# Reworking a minibinder against an HxlR family regulator

The target was an HxlR family transcriptional regulator from Alphaproteobacteria, possibly a single domain of it.

Target sequence: MNASETYPSGCGALAMLTRIANRWSILALLLVAQRPHRFNELRRAMGAISQKMLSQTLKGLERDGLVNRKVTPTVPVTVEYSITELGASLVGSASSLWTWSDAYFADVVQARARFDLQHGLNGSSARAELYRASA

Starting binder: SIIEELLDAIDQNQADLKALAARLKAAESSGDDDLARETRRQIAEVILSFQRNIGRLRFELQKEAEAQ

Folding the sequences together gives this model.
Amino acid sequence: MNASETYPSGCGALAMLTRIANRWSILALLLVAQRPHRFNELRRAMGAISQKMLSQTLKGLERDGLVNRKVTPTVPVTVEYSITELGASLVGSASSLWTWSDAYFADVVQARARFDLQHGLNGSSARAELYRASA
Amino acid sequence: SIIEELLDAIDQNQADLKALAARLKAAESSGDDDLARETRRQIAEVILSFQRNIGRLRFELQKEAEAQ
Repeated sequence: MNASETYPSGCGALAMLTRIANRWSILALLLVAQRPHRFNELRRAMGAISQKMLSQTLKGLERDGLVNRKVTPTVPVTVEYSITELGASLVGSASSLWTWSDAYFADVVQARARFDLQHGLNGSSARAELYRASA
Repeated sequence: SIIEELLDAIDQNQADLKALAARLKAAESSGDDDLARETRRQIAEVILSFQRNIGRLRFELQKEAEAQ
């Protein structure tokens, strides 16, 4: 089965993004990406979410293949949610621009200061930024 | 709080994507190529905003976890 039978190319991708782009789906995904969580652990970490809303959120994420639900026959029964490989891929892709920016913002600042200095712009501020970047 | 502000922004991203998806469908159905093109550009901008909000939210959640 291919995505074009259910969701036209591009349209299906937009529908999926629109479905998961909400506070509860994203927060749940990011928390389980850090480590596995039990239902009540997630509820406490997510704050004001109702039990009904959390259950619906997790079922939707499981249906999309982004989280895994594991039942362990302990006494009492333990249910744990964890990130899948697909879910981890989404979280990584969704945060990649931020990660690049965080890693390289100082290099960009240095480049801007060098450009400004070469073009006679904002001289004292440009010199300060070059000193900070070279330190 | 910063986390609450980011969650609000993510909800706004969803609202914007819903509206733009409906507009794109209407533009494509009516053959309005200019509106479809502009709508796709706006969708791309919202997706970039969504990506930034998720990245920052992930960072803030990691900071909280490390502080405990």

Every structure and change in binding described here was computed by a model judging predicted interfaces, not measured.

## Step 1: Position 51

The first swap put methionine in place of Gln51, on the binder's second helix. The glutamine had hydrogen-bonded to target Ser96 and the Ser93 backbone while resting against Ala94 and Leu97.

Predicted binding was stronger, and this became the parent sequence. Methionine gave up the hydrogen bonds and lay against target Ser93 and Ala94, suggesting that nonpolar packing was worth more here.

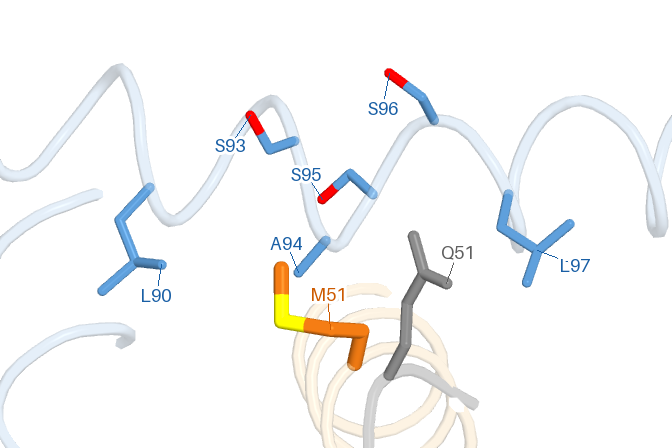
Methionine (new, orange) in place of Gln51 (old, gray), with target residues including Ser93, Ala94 and Leu97 in blue. These views use one predicted model apiece and draw its polar contacts as dashes; the text counts only contacts that most of the models share.

## Step 2: Positions 17 and 54

Serine in place of binder Leu17 came together with arginine in place of Ile54. The leucine, on the first helix, had touched target Thr18; the isoleucine, on the second, had sat among target Ile26, Leu30 and Ala94.

The pair ranked far worse and was dropped. The binder could no longer be placed reliably. A charge in that hydrophobic patch was a plausible cause, though losing the leucine may also have mattered.

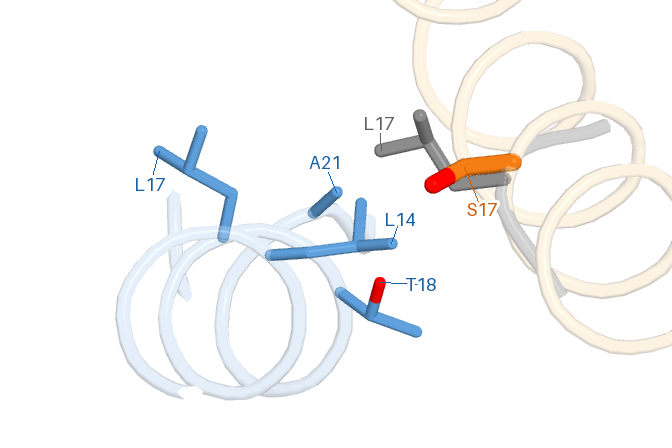
Serine in place of binder Leu17, overlaid on the parent's pose near target Leu14, Leu17, Thr18 and Ala21.

## Step 3: Positions 18 and 47

Next came alanine in place of Lys18 and arginine in place of Ile47, one on each helix. The old side chains had touched target Thr18 and Leu17, respectively.

This variant was predicted to bind much more weakly, so the parent stayed. No dependable complex emerged. I suspect arginine was a poor partner for the target's leucine, but the swaps were not separated.

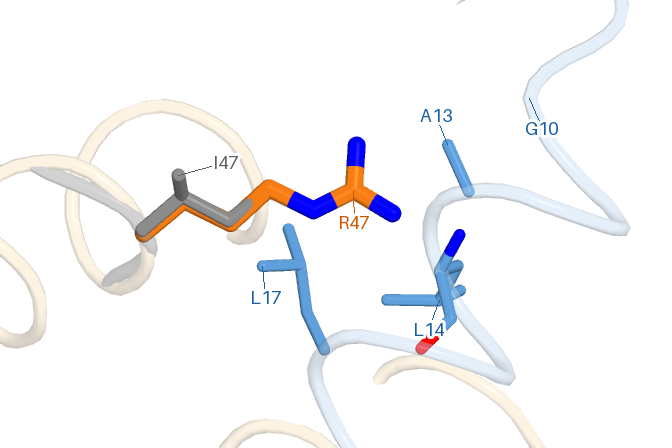
Arginine in place of Ile47, superimposed on the parent's pose beside target Ala13, Leu14 and Leu17.

## Step 4: Position 54

Lysine in place of Ile54 was tried alone, changing the side chain that met target Ile26, Leu30 and Ala94.

It was a far poorer predicted binder and was discarded. Again the binding mode was uncertain, probably because burying a charge among these nonpolar residues was too costly.

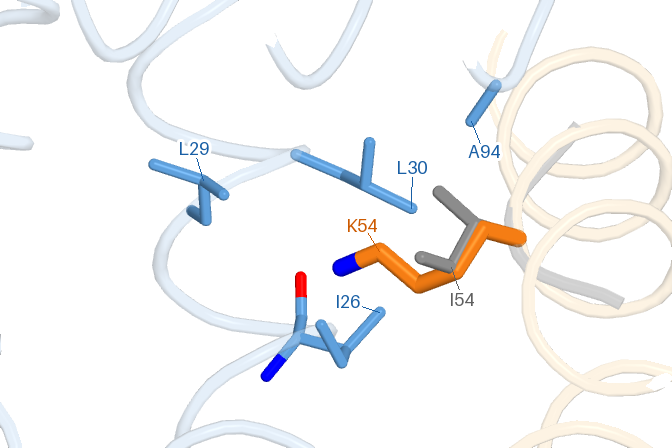
Lysine in place of Ile54, laid onto the parent's pose among target Ile26, Leu29, Leu30 and Ala94.

## Step 5: Position 58

One turn along the second helix, asparagine went in place of Arg58, which had lain against target Leu30, Val91 and Ser95 and hydrogen-bonded to that serine.

The design ranked better and was carried forward. Asparagine kept the Leu30 contact and the Ser95 hydrogen bond, while binder Met51 now reached target Leu90. A compact, neutral group may have supplied the same bond without bringing a bulky charge to the hydrophobic surface.

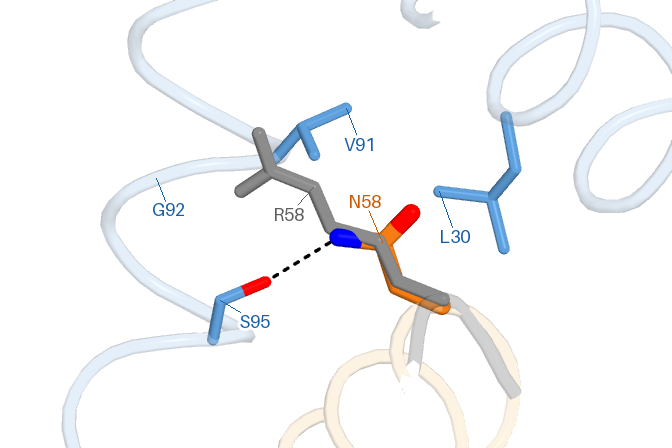
Asparagine in place of Arg58, with target Leu30, Val91 and Ser95.

## Step 6: Position 64

Alanine in place of Glu64 altered a site late in the second helix that had no persistent target contact.

Predicted binding was essentially unchanged, and the parent sequence stood. Alanine found no steady partner either, which likely explains the indifference.

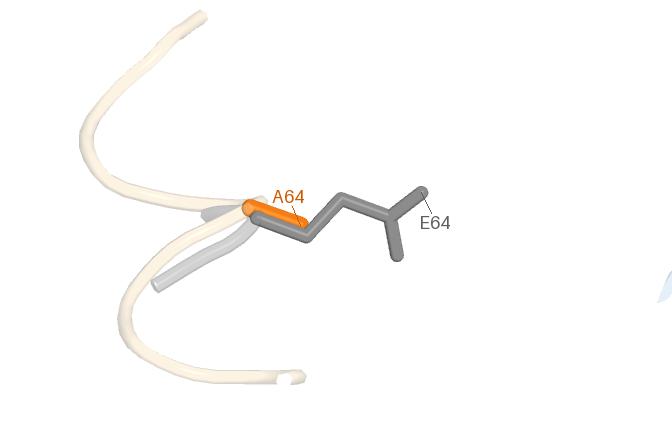
Alanine in place of Glu64, with no target residue near enough to draw.

## Step 7: Position 52

This step put phenylalanine in place of Arg52, another second-helix residue without a steady partner on the target.

The variant was predicted to bind more tightly and became the parent sequence. The ring settled against target Leu97 and Trp98, apparently extending the interface over hydrophobic surface that arginine had not used.

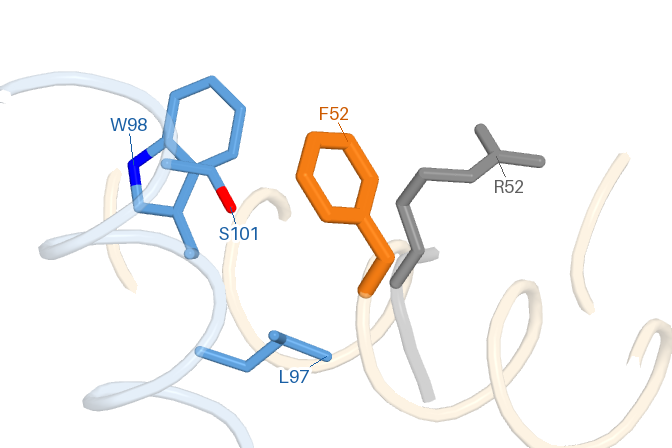
Phenylalanine in place of Arg52, beside target Leu97, Trp98 and Ser101.

## Step 8: Positions 52 and 54

Leucine in place of Phe52 was combined with methionine in place of Ile54. The ring had covered target Leu97 and Trp98, and the isoleucine had met Ile26, Leu30 and Ala94.

Together they made a better predicted binder, and both were kept. Leu52 retained only target Leu97. Met54 held on to target Ile26 and Ala94 and traded Leu30 for Leu90 and Val91. Its flexible chain may have fitted the patch well, but neither swap can be credited alone.

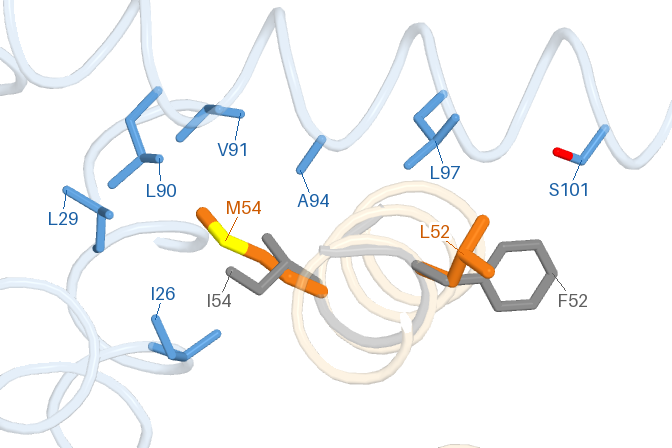
Leucine in place of Phe52 and methionine in place of Ile54, with target Ile26, Leu90, Val91, Ala94 and Leu97.

## Step 9: Position 10

On the first helix, glutamate went in place of Ile10, which had nestled against target Ala21, Asn22 and Ile26.

Predicted binding weakened, so isoleucine stayed. Glutamate touched only Ile26. Elsewhere, binder Phe50 picked up target Leu17 and Ile20, and Met54 exchanged target Val91 for Leu30. Those adjustments apparently could not offset replacing a hydrophobic contact with a carboxylate.

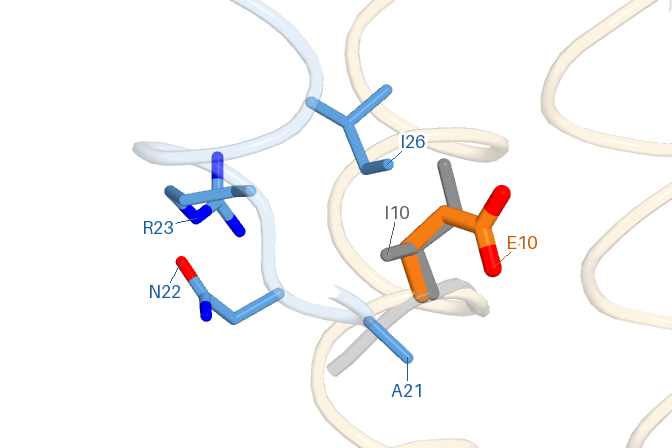
Glutamate in place of Ile10, near target Ala21, Asn22, Arg23 and Ile26.

## Step 10: Position 40

Threonine was tried in place of Arg40, which lay early in the second helix and only grazed target Ser9.

The ranking hardly moved, and the swap was not retained. Threonine contacted target Thr6 and Tyr7, but this stretch near the amino terminus seemed to offer little.

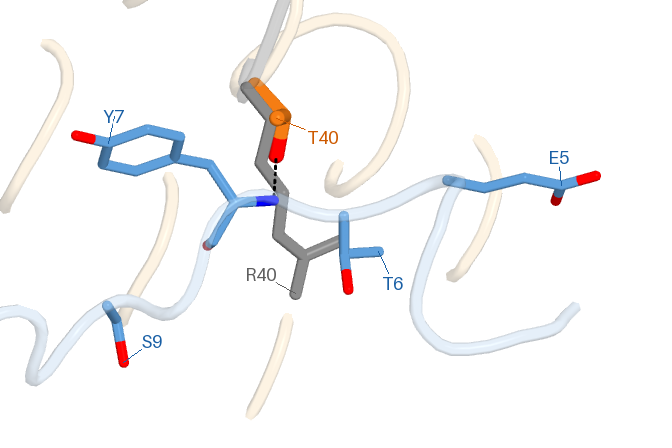
Threonine in place of Arg40, with target Thr6, Tyr7 and Ser9.

## Step 11: Position 65

At the far end of that helix, threonine in place of Ala65 changed a residue that just brushed target Gln34.

It ranked about level with the parent, which was kept. Threonine hydrogen-bonded to Gln34, but the backbone of binder Leu61 lost its own bond to that residue, so the effects may have cancelled.

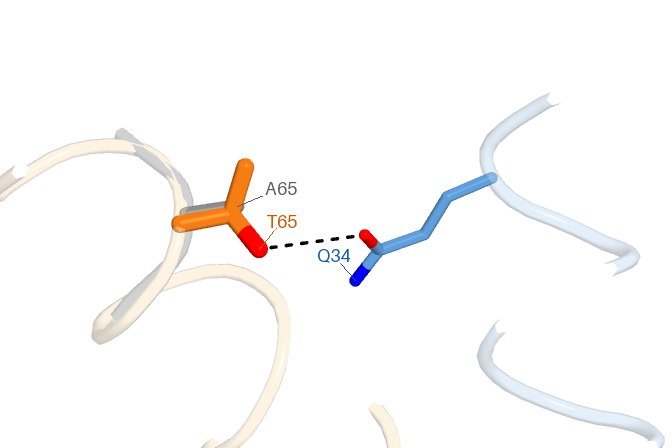
Threonine in place of Ala65, next to target Gln34.

## Step 12: Position 48

Phenylalanine in place of Leu48 enlarged a second-helix side chain that had scarcely reached target Leu97.

Predicted binding stayed much the same, and leucine remained. The ring did rest on Leu97, but binder Leu52 already touched that residue, perhaps leaving little to gain.

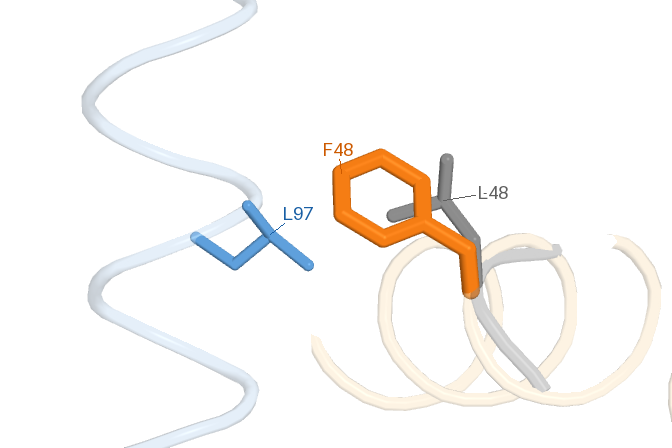
Phenylalanine in place of Leu48, beside target Leu97.

## Step 13: Position 29

Glycine went in place of Ser29, late in the first helix and without lasting target contact.

The two designs ranked alike, so the parent sequence continued. Glycine also stayed off the target, and any added flexibility appeared to matter little.

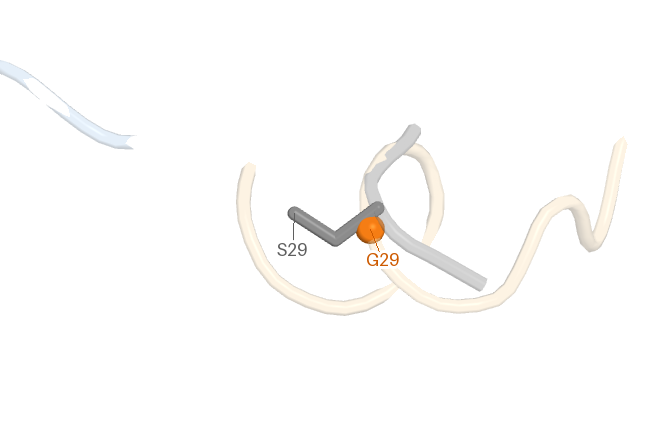
Glycine in place of Ser29, with no target residue close enough to show.

## Step 14: Position 54

Valine in place of Met54 shortened the side chain lying among target Ile26, Leu90, Val91 and Ala94.

The result was a comparable predicted binder, and methionine was retained. Valine touched target Ile26, Leu30 and Ala94, just as isoleucine had. Hydrophobic character therefore seemed more important here than methionine's reach.

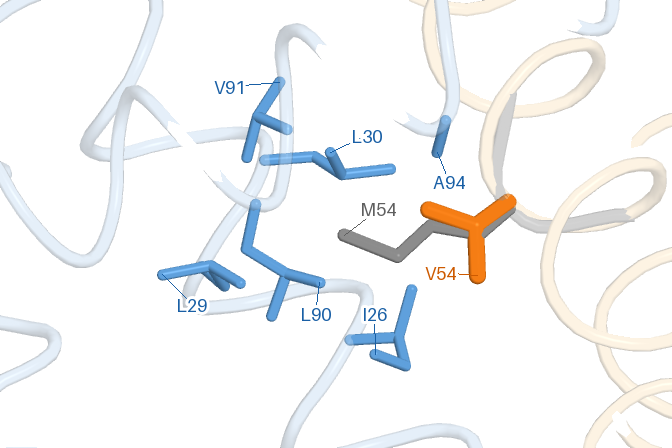
Valine in place of Met54, among target Ile26, Leu30, Leu90, Val91 and Ala94.

## Step 15: Positions 14 and 58

This step paired leucine in place of Gln14 with histidine in place of Asn58. The glutamine, on the first helix, had hydrogen-bonded to the backbone of target Thr18 and touched Thr18, Ala21 and Asn22. The asparagine had met target Leu30 and bonded to Ser95.

The variant ranked worse and was set aside. Leucine kept glutamine's neighbours and histidine touched target Leu30 and Val91, but both hydrogen bonds disappeared. Binder Ile10 also lost target Ala21, and binder Lys18 lost target Thr18. The missing bonds were a likely cause, though each swap's share was unresolved.

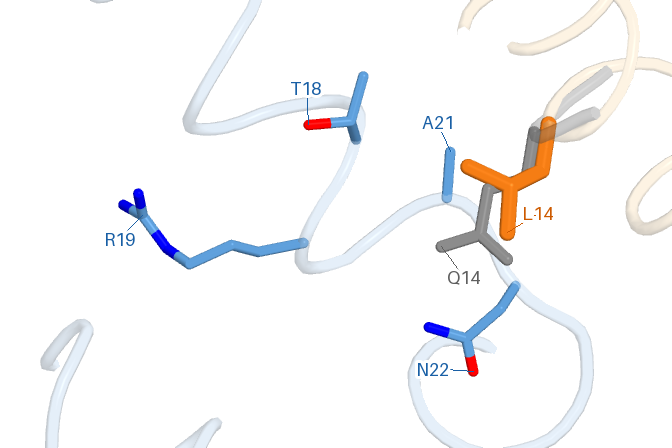
Leucine in place of Gln14, with target Thr18, Arg19, Ala21 and Asn22.

## Step 16: Position 18

Isoleucine was put in place of Lys18, which had leaned on target Thr18 from the first helix.

There was no appreciable change in predicted binding, and lysine stayed. Isoleucine made the same contact, suggesting that the charge was dispensable.

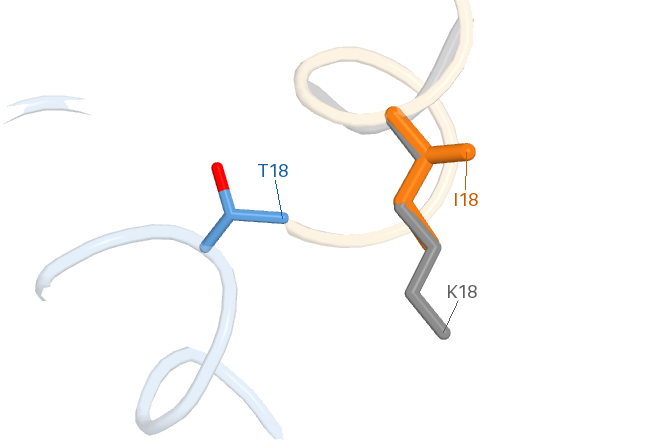
Isoleucine in place of binder Lys18, beside target Thr18.

## Step 17: Position 40

Valine in place of Arg40 revisited the second-helix site that had skimmed target Ser9.

It ranked roughly even with the parent and was not adopted. Valine touched target Tyr7, which, as with threonine, seemed too peripheral to matter.

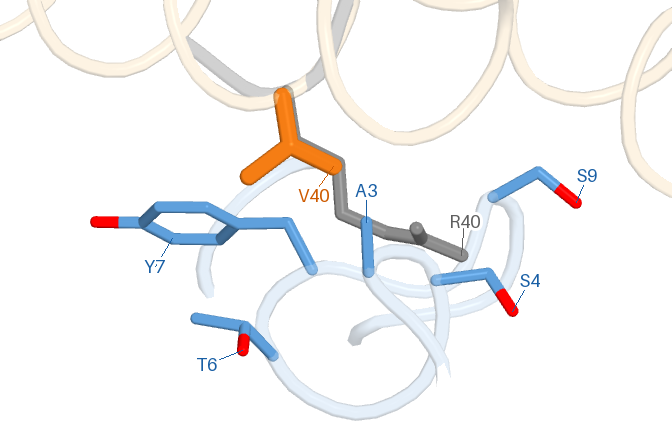
Valine in place of Arg40, near target Thr6, Tyr7 and Ser9.

## Step 18: Positions 14 and 55

Valine in place of Gln14 was accompanied by asparagine in place of Gly55. The glutamine had bonded to the target's Thr18 backbone beside Ala21 and Asn22; the glycine, on the second helix, had lightly touched target Ala94, Ser95 and Trp98.

Predicted binding was far weaker, and neither swap was kept. There was no trustworthy complex to inspect. Valine could not have made glutamine's side-chain hydrogen bond, and asparagine may have crowded the target helix; either could have been responsible.

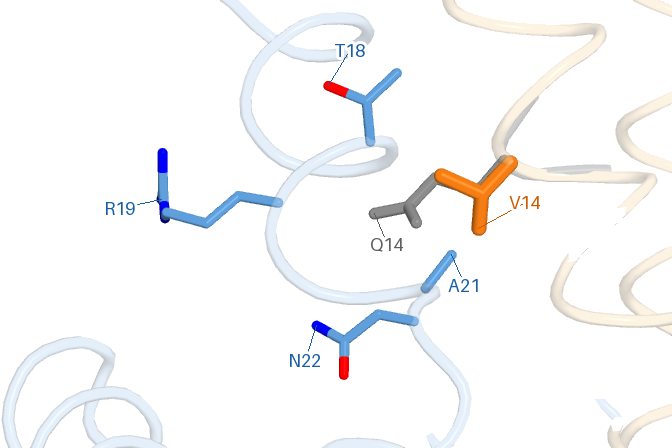
Valine in place of Gln14, overlaid on the parent's pose near target Thr18, Ala21 and Asn22.

## What this target wants from a binder

The best design came from step 8 and carried methionine in place of Gln51, leucine in place of Arg52, methionine in place of Ile54 and asparagine in place of Arg58. It ranked far better than the start, with a confidently predicted interface.

Final binder: SIIEELLDAIDQNQADLKALAARLKAAESSGDDDLARETRRQIAEVILSFMLNMGRLNFELQKEAEAQ

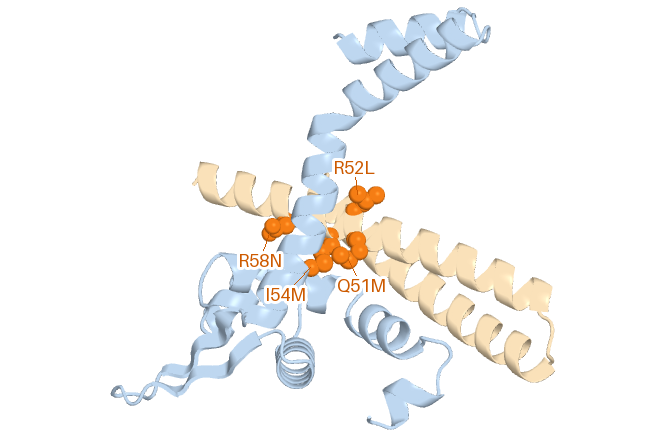
The whole final complex, with the target pale blue, the binder pale orange and side chains changed from the start as orange spheres.

The predictions favored a largely hydrophobic face on the binder's second helix: methionine at 51 against target Leu90 and Ala94, leucine or phenylalanine at 52 against Leu97, and a nonpolar side chain such as methionine or valine at 54 between Ile26 and Ala94. At 58 they favored a small, neutral hydrogen-bonding partner for target Ser95. Binder Ile43, Ile47, Phe50, Leu57 and Leu61 completed this face, and Arg56 rested on target Trp98, though none was tested alone.

On the first helix, the predictions favored hydrophobic Ile10 and, less certainly, Gln14 with its bond to the target backbone. Binder Glu4, Asp8 and Asp11 formed modelled salt bridges with target Arg23 but were never varied. Swaps at binder positions 29, 40, 48, 64 and 65 made little difference, as did isoleucine at 18, so an added contact did not guarantee a gain.

Above all, the predictions argued against charge at the binder's hydrophobic contacts: clearly lysine at 54 and glutamate at 10, and possibly arginine at 47. Shrinking binder Leu17 or enlarging Gly55 also deserved caution, although that evidence came only from paired swaps.